The target is a bacterial Gfo/Idh/MocA-like oxidoreductase N-terminal domain-containing protein.

Target sequence: MNNKRLGIGFIGGGFITRFHIQSLLAVRDVDVIGVMSKTLKSAEESADLANQIGVGDNAKAYKSITDMIADPKINALWVCSPNFARIETFEEIANAISSGKR

Starting nanobody, numbered sequentially along the chain: QLQLVESGGGLVQPGGSLRLSCEASGFTVSTNGMGWYRQAPGKQRELVAFIFNSGSTIYADSVKGRFTISRDNAKNTVYLQMNSLRPEDTAIYYCAKGGQYGGIFFLDDYAYWGKGTPVTVSS

Modelled complex:
């Protein structure tokens, strides 16, 4: 079944994530579904920003990448975490997909 | 149609080497993330190695230093060079297409699997 809207889960809750959330104001057919970050507070703040400016679809903080991948509303993950953590993040994504969590 | 065909598996003694090949058709390996996964009898499928579209690579801890993932873009093929093989490497090895573009991972265009190639490491 085709899903024309893109549901984004952000990995990272800092400045880069908030910059991209704001840039989505100029993009059609995209929703922010959630944010995951090392600190729950930064993930919540970024999710709240998405809802505040109208690009969120009841965006919330997620505790893990696994929880994000299990959410059928999320069909894209945008990795905005620091470069030193990026390889580990891609490993988690690849493992979750291959293990059928989705 | 997308197709991934793995080859190069077989029976090998501990300490031996094998090179697995994965020929792709219907898409270009250099513009996608590609991975090797394995599934031993009675176990869940696990990541072995992944090569991102940038050329960067990652490996499962259990194979680091022994296995190398690579690609030949002209042949649209991904390889897994397996050295210093151990009995615990015995599994069916699968090639998979990832839906990765830069920092964005498209989950609905994620892993597409081949049929697998069996590897048995036994004395």
């Amino acid at each position: 079944m085709n899903n024309k809207r893109l549901g984004i889960g952000f990995i990272g809750g800092g400045f880069i994530t908030r910059f991209h959330i704001q840039s989505l104001l100029a993009v059609r057919d995209v929703d922010v579904i959630g944010v995951m970050s090392k600190t729950l507070k930064s993930a919540e703040e970024s999710a709240d920003l998405a809802n505040q400016i109208g690009v969120g679809d009841n965006a919330k903080a997620y505790k893990s990448i696994t929880d994000m991948i299990a959410d059928p509303k999320i069909n894209a993950l945008w990795v905005c975490s620091p470069n030193f953590a990026r390889i580990e993040t891609f490993e988690e994504i690849a493992n979750a997909i291959s293990s059928g969590k989705r | 149609q997308l197709q991934l065909v793995e080859s190069g598996g077989g029976l090998v003694q501990p300490g031996g080497s094998l090179r697995l090949s994965c020929e792709a058709s219907g898409f270009t390996v250099s513009t996608n993330g590609m991975g090797w996964y394995r599934q031993a009898p009675g176990k869940q499928r696990e990541l072995v190695a992944f090569i991102f579209n940038s050329g960067s690579t990652i490996y499962a801890d259990s194979v680091k230093g022994r296995f190398t993932i690579s690609r030949d873009n002209a042949k649209n093929t991904v390889y897994l060079q397996m050295n210093s093989l151990r009995p615990e490497d015995t599994a069916i090895y699968y090639c998979a297409k990832g839906g990765q573009y830069g920092g964005i991972f498209f989950l609905d265009d994620y892993a597409y699997w081949g049929k697998g190639t069996p590897v048995t490491v036994s004395s």

All structures and binding effects here come from calculation rather than experiment.

What does S54D, in the nanobody's CDR2, do to the starting design?

Prediction: The score is essentially unchanged. Serine has no stable partner, while aspartate forms a salt bridge with target R86. The pairing may only repay the cost of drawing the two charges away from water. The starting sequence remains the working design.

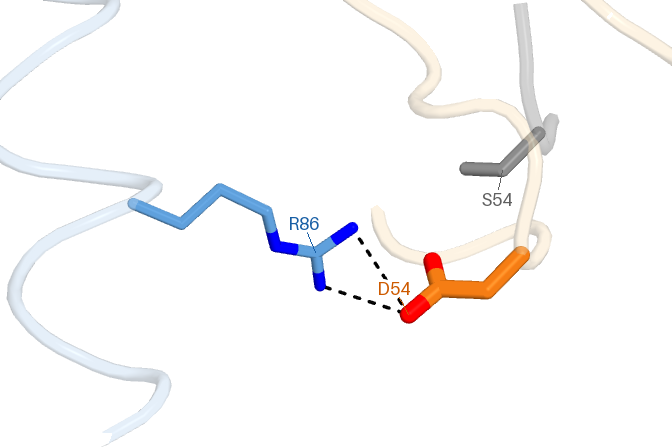
S54D beside target R86, with the old side chain in gray, the new one in orange and the target in blue. These views use one predicted model apiece and draw its polar contacts as dashes; the text follows the consensus of the predictions, so the two can differ.

What happens with F105I, in CDR3?

Prediction: The calculation has no real preference. F105 makes a backbone-to-backbone hydrogen bond with target strand residue L77 and rests against target helix residue I93. The isoleucine variant cannot be placed reliably, so it is unclear whether those contacts survive. F105 stays.

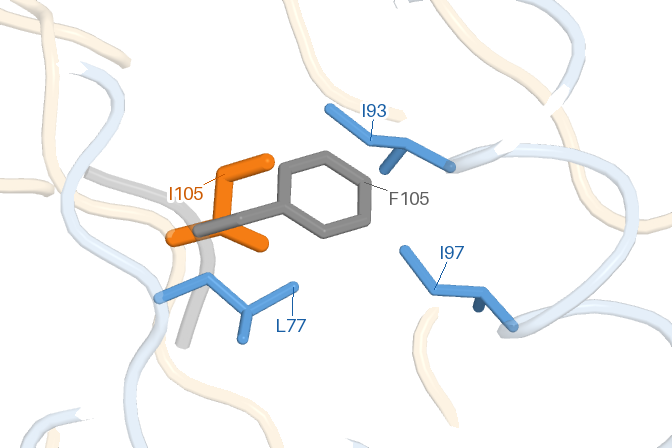
F105I with target L77, I93 and I97.

How does D108L, which removes a charge from CDR3, fare?

Prediction: The variant is predicted to bind worse. D108 forms a salt bridge with target R102, which leucine cannot make. That loss is a plausible cause, although the new binding geometry is uncertain. The mutation is dropped.

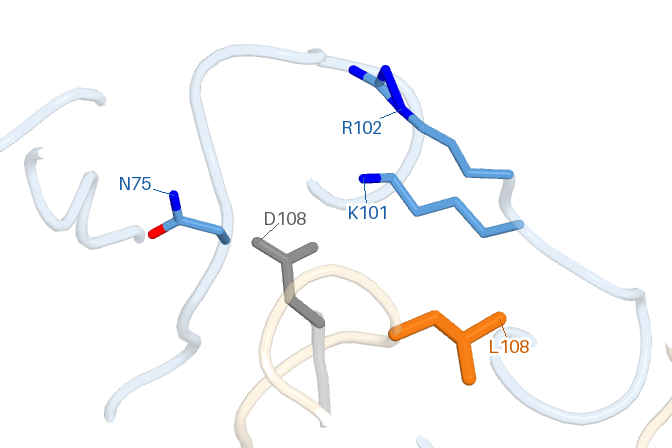
D108L with target N75, K101 and R102.

What if CDR3 gains a side chain through G98I?

Prediction: This is computed to be favorable. Glycine makes no lasting contact, whereas isoleucine lies against I97 on the target helix. The added hydrophobic packing appears to outweigh two lost contacts, binder F106 with target A76 and binder Y110 with target I97. G98I enters the working design.

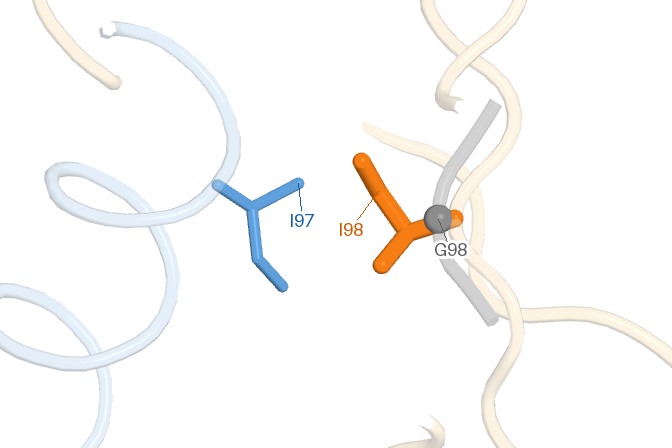
G98I next to target I97.

With G98I in place, what does S54D do?

Prediction: Its computed effect is neutral. Neither serine nor aspartate holds on to the target in this round, so the earlier salt bridge does not seem dependable. S54 is retained.

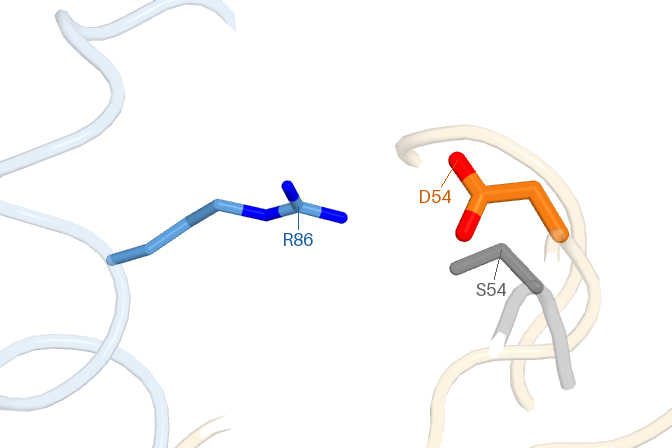
S54D and target R86.

What about T31N, in CDR1?

Prediction: The two designs are about level by the score. One small polar residue replaces another, and neither engages the target consistently. The working design keeps T31.

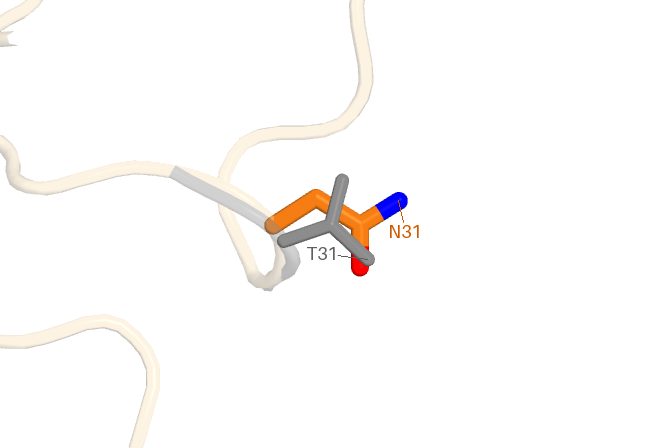
T31N, with no target residue near enough to draw.

What comes of adding a hydroxyl to a CDR3 ring with F105Y?

Prediction: The mutation is disfavored by the calculation. In the working design, F105 sits among target V79, F90 and I93 while its backbone bonds to target L77. A polar hydroxyl may suit this oily patch poorly, but there is no trustworthy model of the variant to confirm it. Phenylalanine remains.

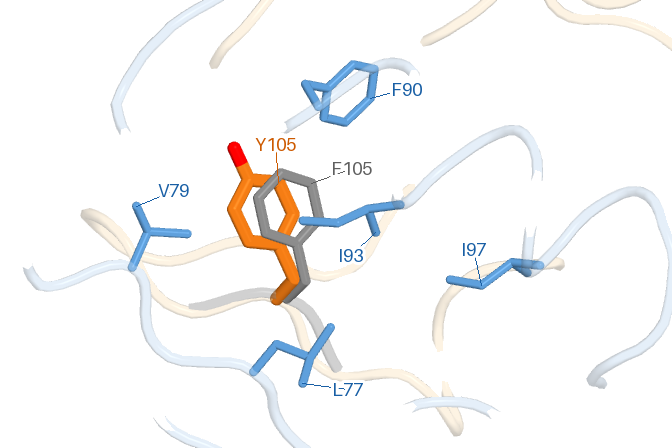
F105Y among target L77, V79, F90, I93 and I97.

How does the complex respond to F52M, in CDR2?

Prediction: F52M is predicted to stabilize the complex. Methionine leans on target F90, just as phenylalanine does. Elsewhere, binder R45 gains a backbone hydrogen bond to target S98 and binder I58 meets target E91, while binder F105 loses touch with target V79. The flexible chain may let the nanobody settle more comfortably along the helix. F52M is carried forward with G98I.

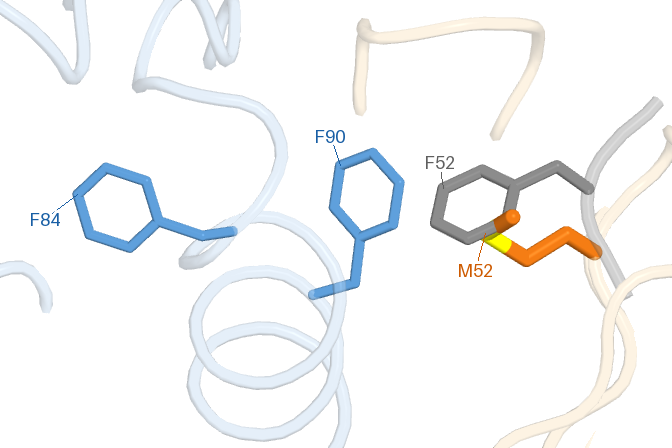
F52M with target F84 and F90.

What does a small, neutral side chain do in CDR3, as in D108S?

Prediction: The result is inferior by the score. In this working design, D108 touches target N75 and hydrogen-bonds to it. Serine finds no regular partner, and neighboring binder L107 loses contact with target I69. Being polar is apparently not enough without aspartate's reach or charge, and D108 stays.

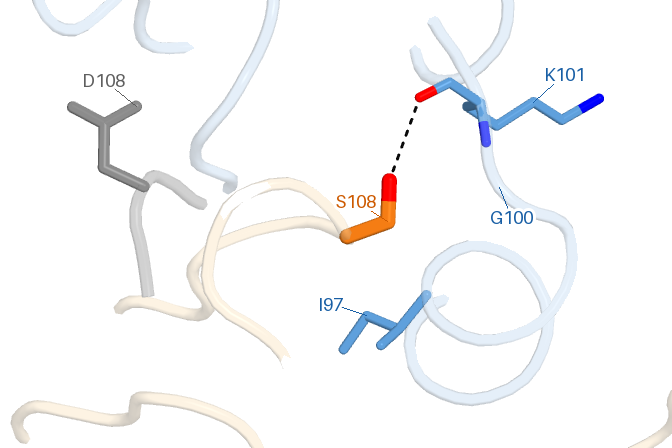
D108S with target I97, G100 and K101, the old binder overlaid on the new pose.

What follows when Y110F takes a hydroxyl out of CDR3?

Prediction: Predicted binding hardly moves. Tyrosine contacts target I97, G100, K101 and R102, while phenylalanine keeps only I97. This suggests that the tyrosine's contacts with the target loop add little overall. The mutation is not adopted.

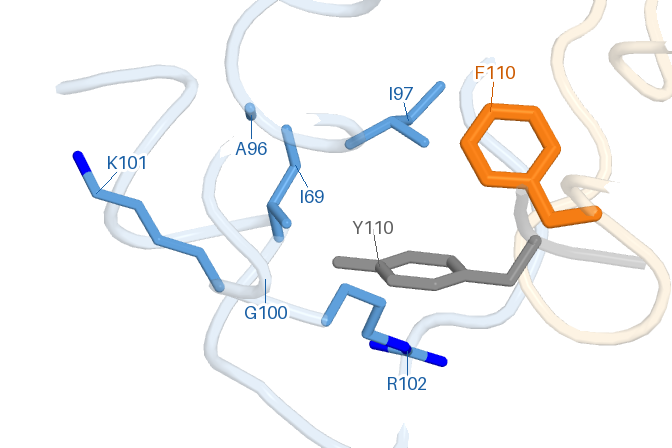
Y110F with target I69, A96, I97, G100, K101 and R102.

How does F105Y fare now that the binder carries M52?

Prediction: It is strongly disfavored by the calculation. Tyrosine preserves the backbone bond to target L77 and the packing with target F90 and I93, and adds target V79. The nanobody shifts, however, bringing its F50 onto target F90 and its F106 onto target A76. Binder L107 leaves target I69, and binder D108 loses its hydrogen bond to target N75. Fitting a hydroxyl into nonpolar surroundings may cost more than the new contacts return. F105 is kept.

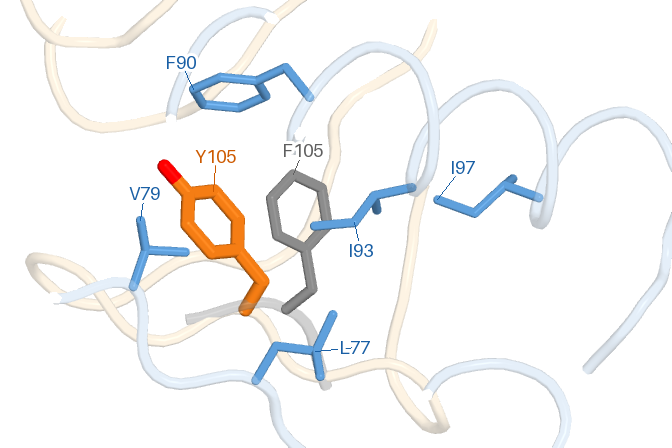
F105Y surrounded by target L77, V79, F90, I93 and I97.

What is the effect of enlarging a CDR3 side chain with A111I?

Prediction: The new design is far superior by the score. Alanine only grazes target I97, while isoleucine packs against it. Binder F106 also picks up target L6 and A76, and binder D108 gains a backbone-to-backbone bond with target R102. In exchange, binder L47 loses a backbone hydrogen bond to target N95, and binder L107 parts from target I69 and I74. The larger side chain probably covers more of target I97 and helps reseat the loop. A111I joins the working design.

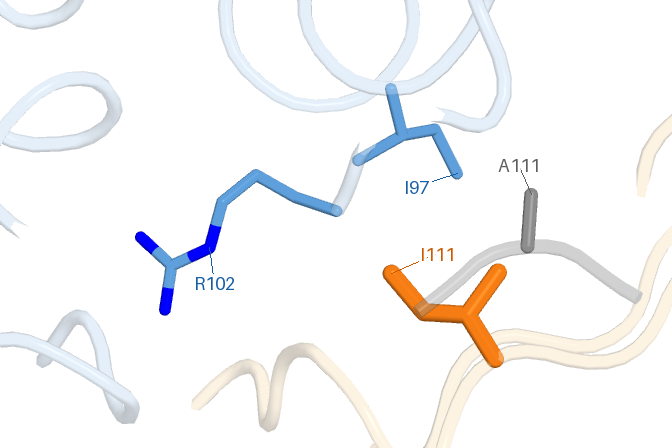
A111I with target I97 and R102.

What does D108L do alongside I111?

Prediction: It is predicted to destabilize the complex greatly. D108 now holds target R102 through both a salt bridge and a backbone hydrogen bond. Leucine instead lies against target P72 and N75, and binder framework residue W113 loses target S98 and G100. The aspartate may help hold this end of the target in position, and it is retained.

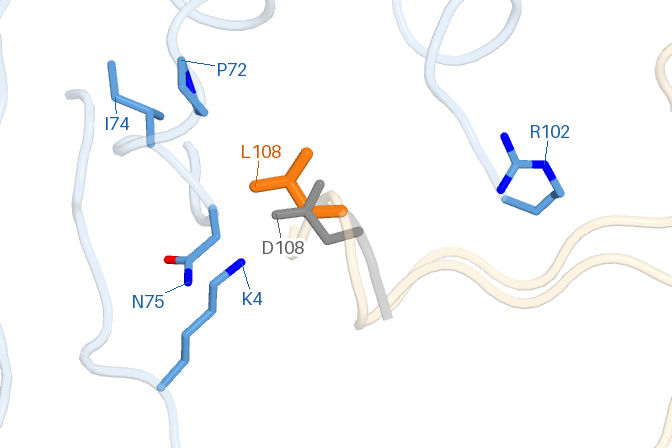
D108L with target K4, P72, I74, N75 and R102.

What happens when CDR2 takes the mutation F50M?

Prediction: This variant is predicted to bind far worse. F50 presses on A94 of the target helix, whereas methionine makes no persistent contact. Binder R45 loses its hydrogen bonding with target S98, and binder L47 comes away from target N95. New contacts, binder I58 with target I87 and binder L107 with target I74, do not compensate. The rigid ring may brace the helix against the framework, so a swap that helps at position 52 does not transfer here. F50 stays.

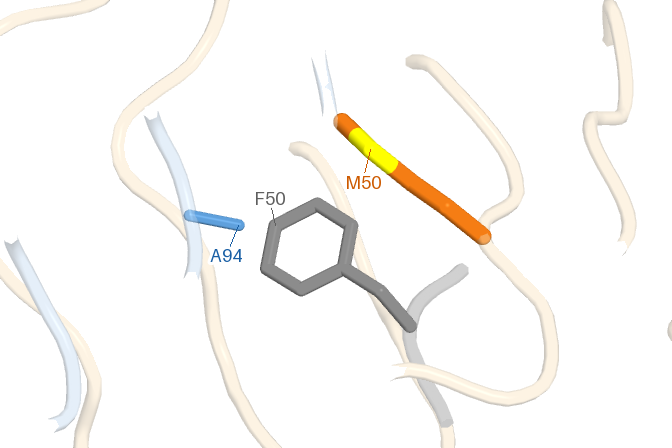
F50M beside target A94.

What if D108E lengthens this CDR3 side chain while keeping its charge?

Prediction: The change is computed to be highly unfavorable. Glutamate only brushes target P72, N75 and R102, giving up aspartate's salt bridge and backbone bond. Binder D109 also loses its salt bridge with target K4, and binder W113 separates from target S98 and G100. Length seems to matter as well as charge, and the working design keeps aspartate.

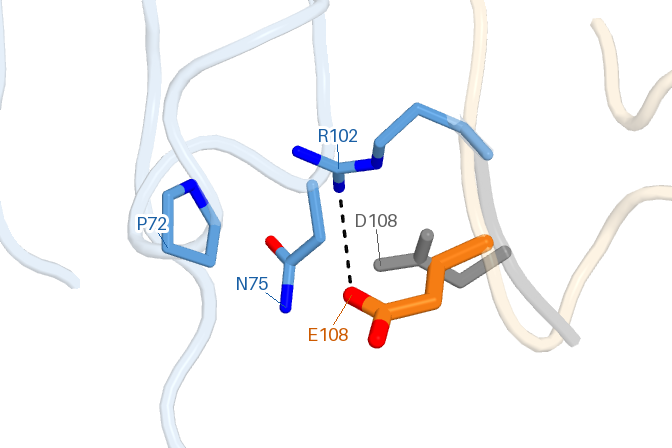
D108E with target P72, N75 and R102.

How does I111D, which adds a charge to CDR3, play out?

Prediction: It is far inferior by the score. Isoleucine's packing on target I97 disappears, and aspartate finds no stable contact of its own. Binder F106 loses target L6 and A76, and binder R45 loses its bond to the backbone of target S98. A carboxylate is probably a poor match for this hydrophobic spot, so I111 remains.

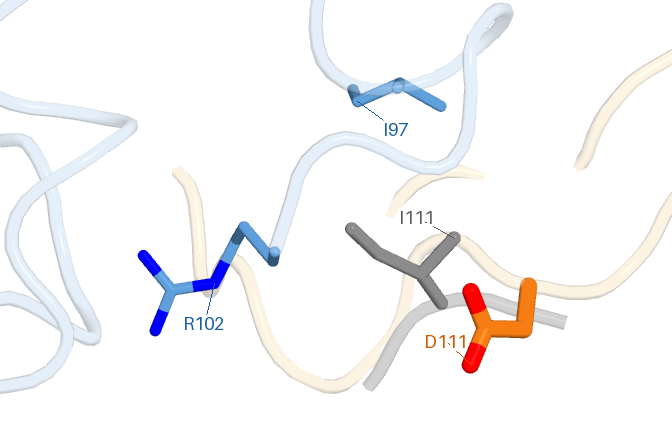
I111D with target I97 and R102.

The best design overall combines F52M, G98I and A111I. It is predicted to bind far better than the starting nanobody, and its interface is modelled with confidence.

Final sequence: QLQLVESGGGLVQPGGSLRLSCEASGFTVSTNGMGWYRQAPGKQRELVAFIMNSGSTIYADSVKGRFTISRDNAKNTVYLQMNSLRPEDTAIYYCAKIGQYGGIFFLDDYIYWGKGTPVTVSS

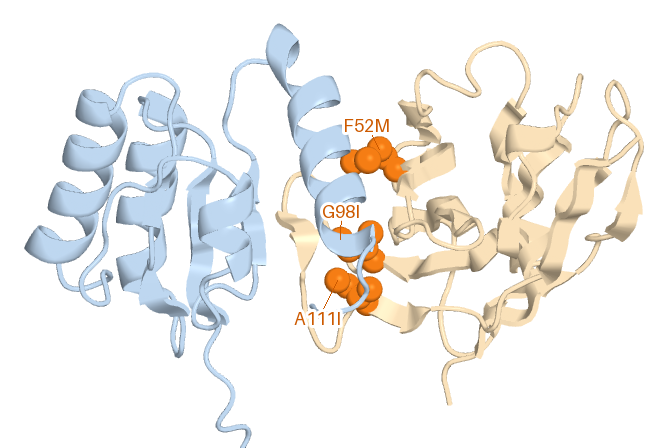
The whole final complex, with the target in pale blue, the binder in pale orange and side chains that differ from the start as orange spheres.

For this target, the predictions favor hydrophobic cover along the helix. Isoleucines at binder positions 98 and 111 both meet target I97, a flexible methionine at 52 suits target F90, and a phenylalanine at 50 suits target A94. The nanobody's framework completes this face through Y37, R45, L47 and W113.

They also favor a CDR3 that runs along the target's strand. Binder G103, F105 and L107 pair backbone to backbone with target V79, L77 and N75, while the nonpolar side chains at binder positions 104 to 107 pack alongside. Beyond them, the short acid D108 pairs with target R102, and binder D109 with target K4.

The calculations argue against tyrosine at binder position 105, methionine at 50, aspartate at 111, and leucine, serine or even glutamate at 108. The polar swaps at 31 and 54, and removing the hydroxyl at 110, bring no clear predicted gain.